Biochemist: The target is sporulation protein YabP from Bacillota: MEDKIIQILSLENRERLNITGVEKVDNFNDEVVILSTNKGKLTIKGINLTINKLNVDEGKITTNGQINSLIYTENNKEKVGLIKKLFR

The starting minibinder is: DRAYSYLLAVYPEGDKYILDLEIFIYDKDNLDEPVGPLPMRGIGKSEKQLLKIIETVKNIFRQNKIKYSDKDFELREKGAVVESPINN

Predicted starting complex, target first:
């Protein structure tokens, strides 16, 4: 399973975005799509954005519209430890 | 082959409209145990945006052959959740 965790992102003409590895759609409307993915949070901003296709098995999403920005951010750095030591 | 069900809530919160969706995936050989839901949240700043969000979800359902009722998308109070039957 983990040997084949490959995220593919393709952007055609700044109008059609395909992305795999999506675990959650945190926010979507016609101006923004925010995804939690296996490679971090992806924020897509644009105009007339739609999610045109969703393959739930693969976490594959196709978004259409005028795409103005694509920004990956690092997800939370999970700090192992200090607060979890307090659980008994 | 796959079967699907969903939990859907469409409600106002503050000055916004929220659509919360979870799609559950079933192996037809094991309908008792879904495989990983894909959670989605749409956030509209107006009824016009909410209608676009709703149409996006309906398109996703049609593309995945997930049967739905238009009544499931009616605006309800927060906490009201529609649960679909399992379908394919």
């Amino acid at each position: 399973m983990e040997d084949k965790i490959i995220q593919i992102l393709s952007l055609e003409n700044r109008e059609r975005l395909n992305i795999t590895g999506v675990e959650k759609v945190d926010n979507f409307n016609d101006e923004v799509v925010i995804l939690s993915t296996n490679k971090g949070k992806l924020t897509i901003k644009g105009i007339n954005l739609t999610i045109n296709k969703l393959n739930v098995d693969e976490g594959k999403i196709t978004t259409n519209g005028q795409i103005n920005s694509l920004i990956y951010t690092e997800n939370n750095k999970e700090k192992v430890g200090l607060i979890k030591k307090l659980f008994r | 082959d796959r079967a699907y069900s969903y939990l859907l809530a469409v409600y106002p919160e503050g000055d916004k409209y929220i659509l919360d969706l979870e799609i559950f995936i079933y192996d037809k050989d094991n309908l008792d145990e879904p495989v990983g839901p894909l959670p989605m949240r749409g956030i509209g700043k107006s009824e016009k945006q909410l209608l676009k969000i709703i149409e996006t979800v309906k398109n996703i359902f049609r593309q995945n052959k997930i049967k739905y009722s238009d009544k499931d998308f009616e605006l309800r109070e927060k906490g009201a959740v529609v649960e679909s039957p399992i379908n394919n």

All structures and binding effects here are computed, not measured. What does M40W+I53Y+T56D do to the binder?

Structural biologist: It is predicted to bind much more weakly. All three original side chains touch target F28, and no reliable pose emerges without them. Two bulky rings and a charge probably suit that hydrophobic patch poorly.

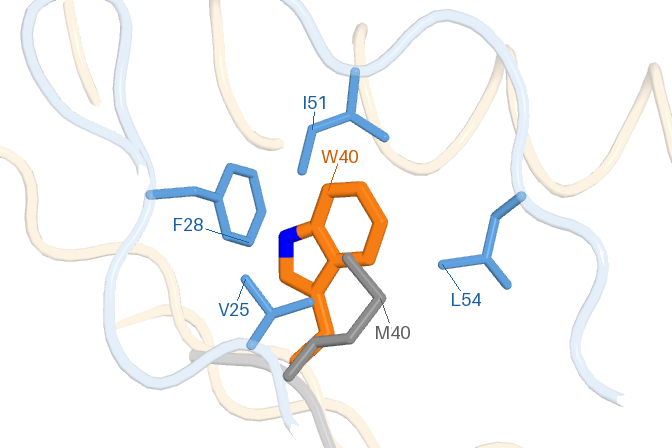
M40W overlaid on the earlier pose by target V25, F28, I51 and L54, with old side chains gray, new orange and target residues blue. In every panel, a dashed line is a polar contact in that particular model; some don't hold up in repeat predictions, and the text doesn't count them.

Biochemist: What about R2N+P39E+K45W?

Structural biologist: Predicted binding is about the same. Binder E39 gains a salt bridge to target K24, while position 2 trades its salt bridge to target D57 for a hydrogen bond. These may cancel, and the start remains the working design.

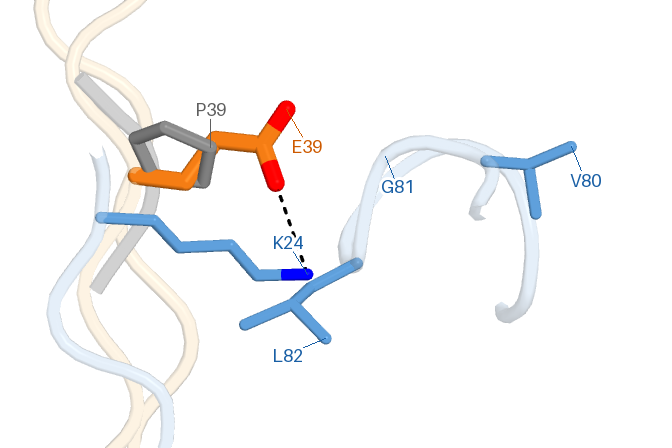
P39E in the new pose, with target K24, V80, G81 and L82.

Biochemist: And I23W+M40W+K45H?

Structural biologist: This candidate is predicted to bind far more weakly. Binder I23 originally rests against target V56, and M40 against target V25 and F28. The pose shifts and neither tryptophan holds a contact, suggesting they are too large.

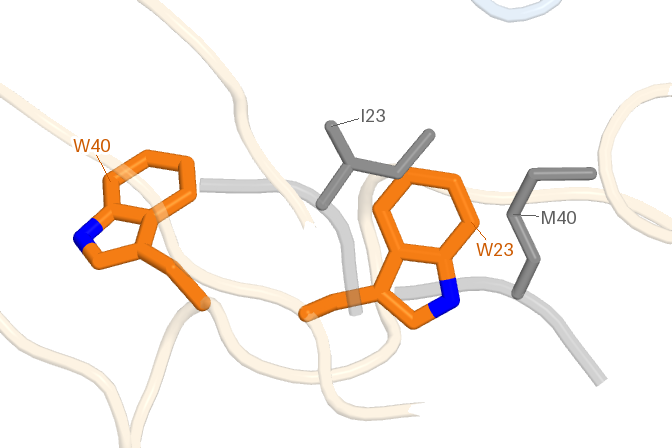
M40W and I23W, with the old binder overlaid on the new pose.

Biochemist: How does I43W+K45R+T56L fare?

Structural biologist: Much weaker binding is predicted. Binder W43 keeps the backbone hydrogen bond to target F28 but loses the one to N29, and position 56 exchanges target I51 for T50. The added bulk may spoil the fit.

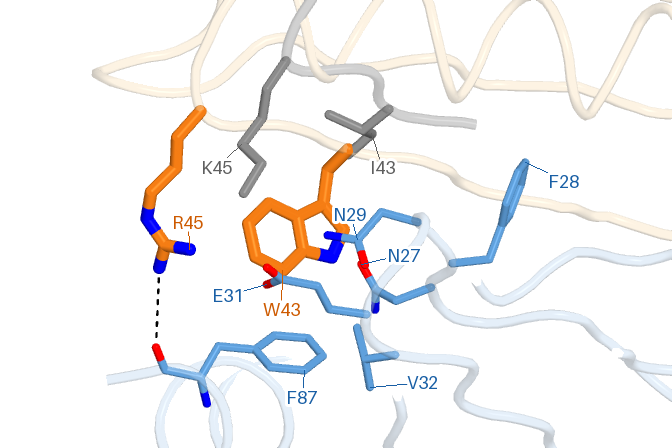
I43W and K45R near target N27, F28, N29 and E31.

Biochemist: What happens with M40I+R41Q+I60L?

Structural biologist: It is predicted to bind about as tightly, and is not kept. Binder I40 still touches target V25 and F28, and Q41 preserves the backbone bonds to both. Binder L60 adds target N52 and K53 to I51 and L54. Medium aliphatic side chains seem tolerated at 40 and 60.

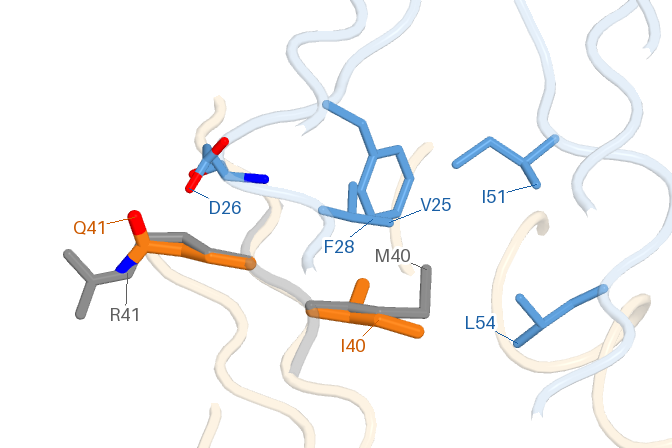
R41Q and M40I near target V25, D26 and F28.

Biochemist: And L38D+R41Q+K52R?

Structural biologist: That is predicted to bind much more weakly, with no dependable pose. Binder L38 normally nestles among target V22, E23, L54 and V56, where a charged aspartate would be costly to bury. Since R41Q seems tolerated, L38D is the likelier cause, though K52R may contribute.

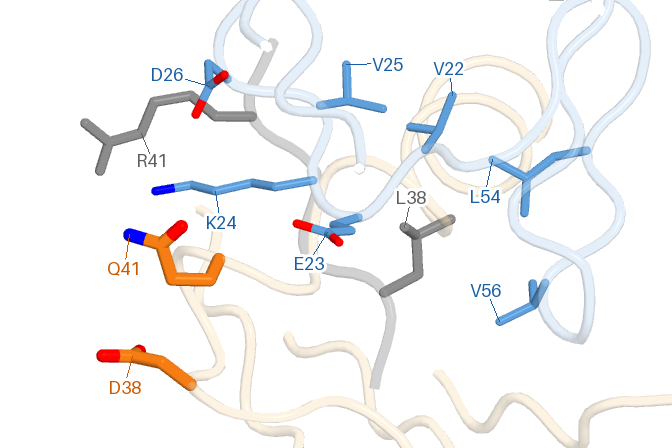
L38D and R41Q overlaid on the earlier pose, near target V22, V25, L54 and V56.

Biochemist: What does R41I+I60W+Q63N give?

Structural biologist: Predicted binding is far weaker. Binder W60 reaches target F28, but the shorter N63 loses the hydrogen bond to target N52's backbone, and binder N64 loses its bond to target L54. The ring may wedge the helix away.

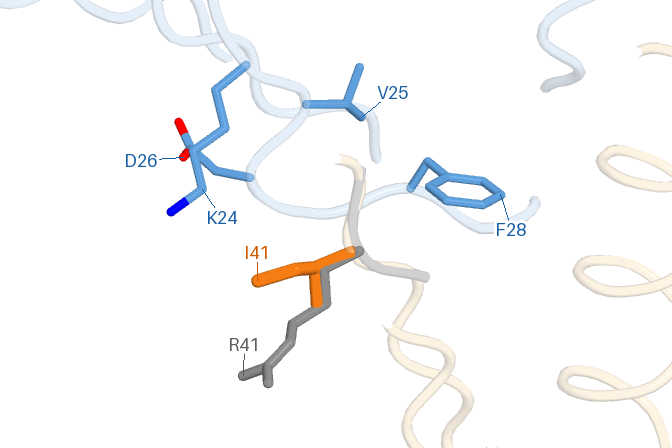
R41I beside target K24, V25, D26 and F28.

Biochemist: How about E13D+K16L+L21V?

Structural biologist: It is predicted to bind more tightly and becomes the working design. None of these strand positions holds a target contact before or after, and binder I25 and L38 even lose some packing. The contacts don't explain the gain.

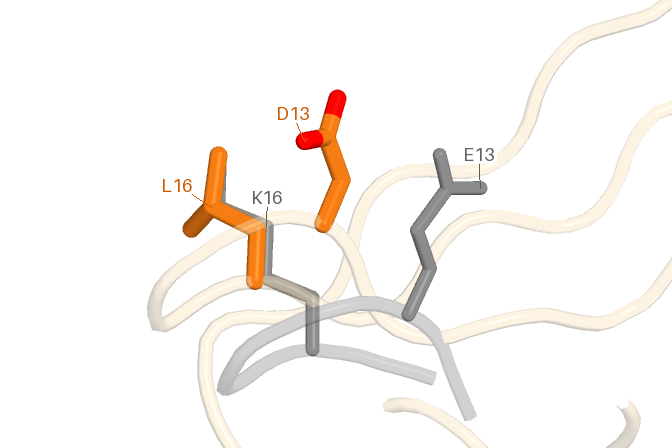
E13D and K16L on the binder.

Biochemist: On that background, what does R2H+E22Q+V35R do?

Structural biologist: Predicted binding hardly changes, so the working design stays. The salt bridge to target D57 passes from binder R2 to R35, plausibly an even trade.

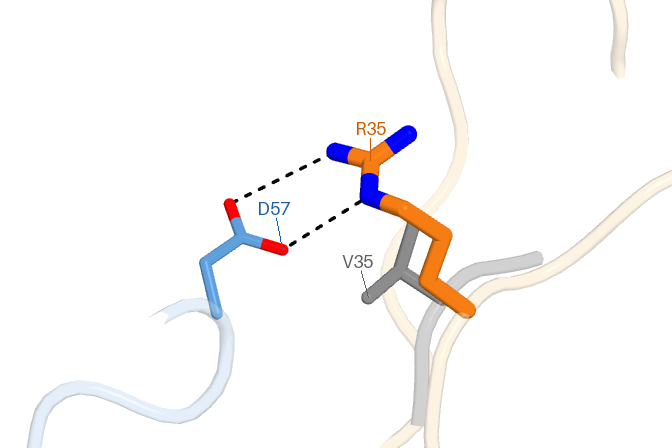
V35R with target D57.

Biochemist: And R2K+E22I+K52R?

Structural biologist: The candidate is predicted to bind more weakly. Salt bridges to target D57 and D30 survive, although binder R52 lacks the lysine's packing against the latter. That might matter, or E22I might act indirectly, as it makes no lasting target contact.

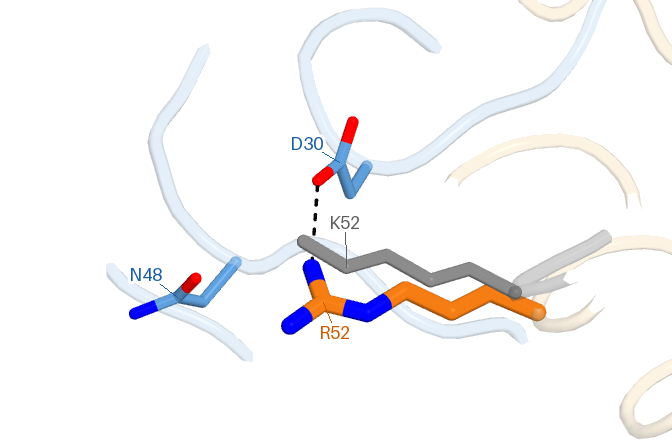
K52R with target D30 and N48.

Biochemist: What comes of M40F+Q49L+I60W?

Structural biologist: It is predicted to bind much more weakly. The pose moves, binder position 40 gives up target F28, and W60 reaches it instead. Target D30 loses its hydrogen bond from binder Q49, which leucine cannot supply, and its salt bridge from binder K52. Crowding and lost polar pairing could both contribute.

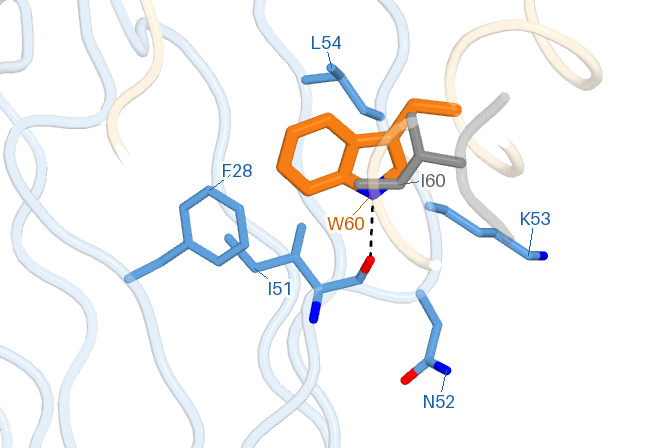
I60W among target F28, I51, N52, K53 and L54.

Biochemist: What about V35Y+L38E+P39K?

Structural biologist: Far weaker binding is predicted. Binder E38 retains only target V56, losing the leucine's contacts with target K24 and L54, so an acid again looks unsuitable. Binder K39 keeps its backbone bond but may repel target K24.

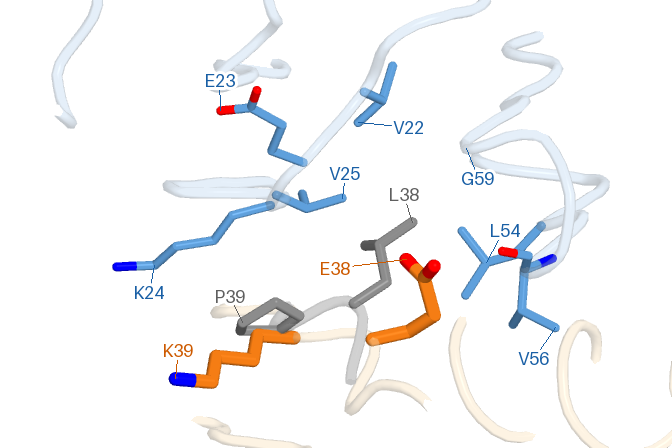
L38E and P39K near target K24, V25, L54 and V56.

Biochemist: And P12Q+E22I+R41K?

Structural biologist: This one is predicted to bind more weakly. Binder K41 keeps the backbone bonds to target V25 and F28, and the other positions lack stable contacts, leaving the drop unexplained. Both candidates with E22I lose ground, but neither isolates it.

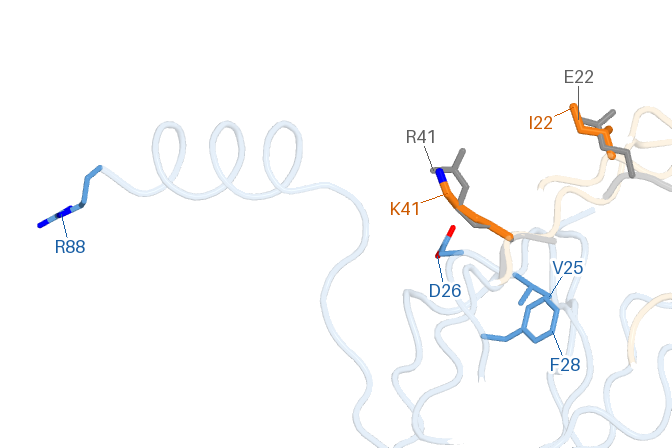
R41K and E22I with target V25, D26, F28 and R88.

Biochemist: How does V35N+R41L+T56Y do?

Structural biologist: It is predicted to bind far more weakly, despite new contacts. Binder L41 adds a backbone bond to target N27, while Y56 leaves target I51 for T50 and the backbone of L49. Like the other mutations at 56, tyrosine may fit less well than small, neutral threonine.

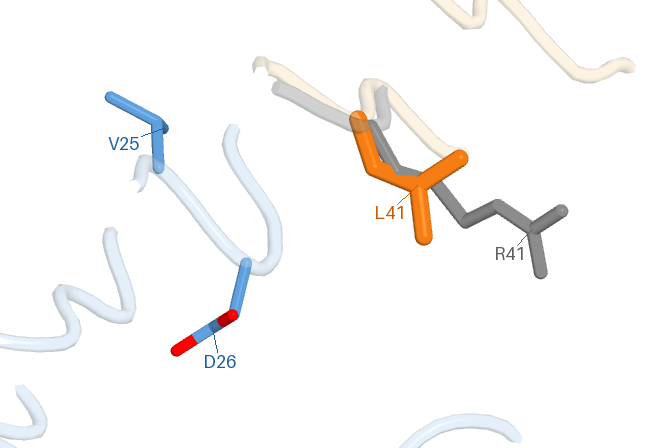
R41L in the new pose, beside target V25 and D26.

Biochemist: What of V35K+G36R+N59F?

Structural biologist: Weaker binding is predicted. Binder V35 and G36 only graze target D57 and V56, and their basic replacements find no regular partner. Binder F59 settles against target N52. These contacts offer no clear cause.

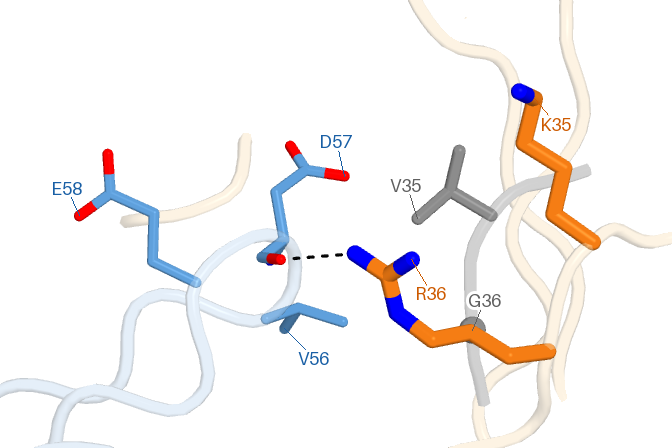
G36R and V35K near target V56, D57 and E58.

Biochemist: And R41H+K45Y+Q49Y?

Structural biologist: That is predicted to bind much more weakly. In the working design, binder K45 forms a salt bridge with target E31, while binder Q49 and K52 hold target D30. All these links vanish as the pose shifts, suggesting that tyrosines serve this acidic loop poorly.

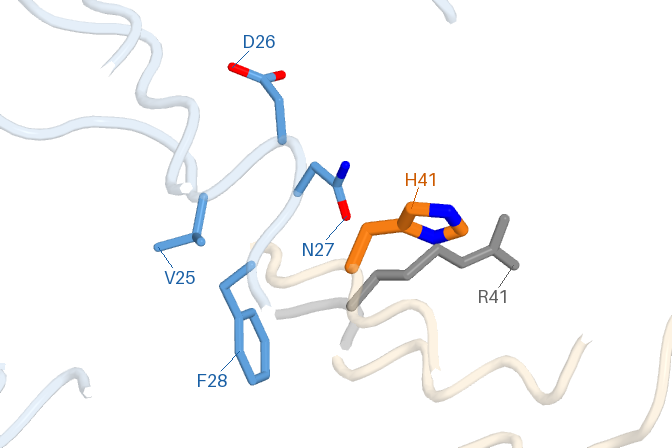
R41H beside target V25, D26, N27 and F28.

Biochemist: What does P37E+L38M+K65R do?

Structural biologist: It is predicted to bind more tightly and is carried forward. Flexible, nonpolar M38 keeps target L54 and V56 and touches E23 instead of K24. Binder E37 only brushes target E23, and R65 has no persistent contact. Binder Y4 now engages target V56 and D57, which may help, but no single mutation can take the credit.

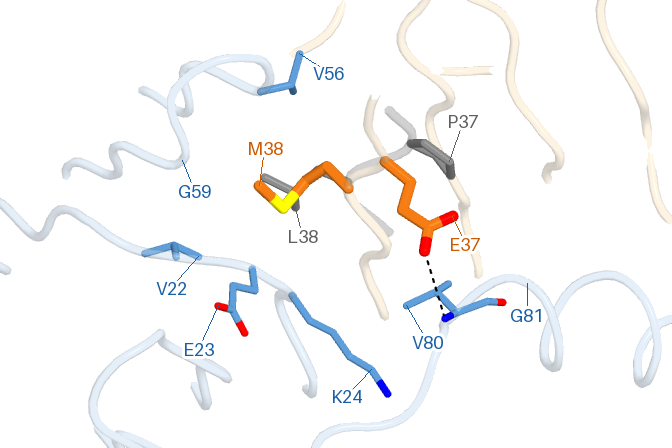
L38M and P37E near target V22, E23, K24 and V56.

Biochemist: Which design is best overall?

Structural biologist: The tightest predicted binder carries E13D+K16L+L21V+P37E+L38M+K65R: DRAYSYLLAVYPDGDLYILDVEIFIYDKDNLDEPVGEMPMRGIGKSEKQLLKIIETVKNIFRQNRIKYSDKDFELREKGAVVESPINN

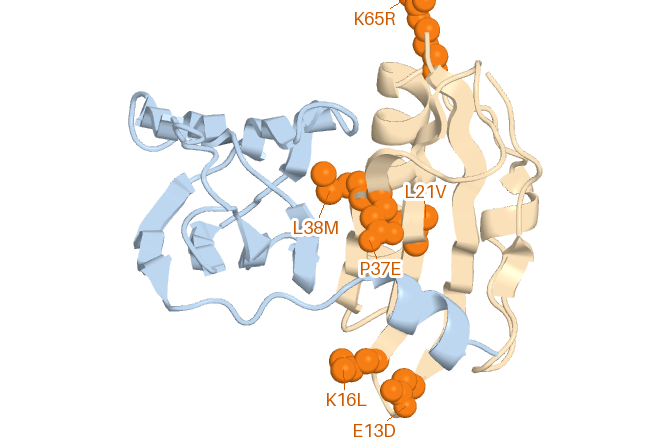
The final complex, with the target pale blue, the binder pale orange and the mutated side chains as orange spheres.

Biochemist: So what does this target want from a binder?

Structural biologist: The predictions favor a strand whose positions 39, 41 and 43 pair with the backbone of target V25 and F28. Around it, they favor medium nonpolar side chains against target V25, F28, L54 and V56: leucine or methionine at binder 38, methionine or isoleucine at 40, and isoleucine or leucine at 60, with I53 and T56 retained.

At the edges, they favor polar partners: binder K45, Q49 and K52 for target D30 and E31, binder R2 and Y4 for target D57, and binder Q63 and N64 for the target backbone at N52, L54 and V56.

They disfavor acids at binder 38, aromatic rings at 40 or 60, larger or charged residues at 56, and leaving target D30 unpaired. Because the mutations come in groups, each of these preferences is an inference.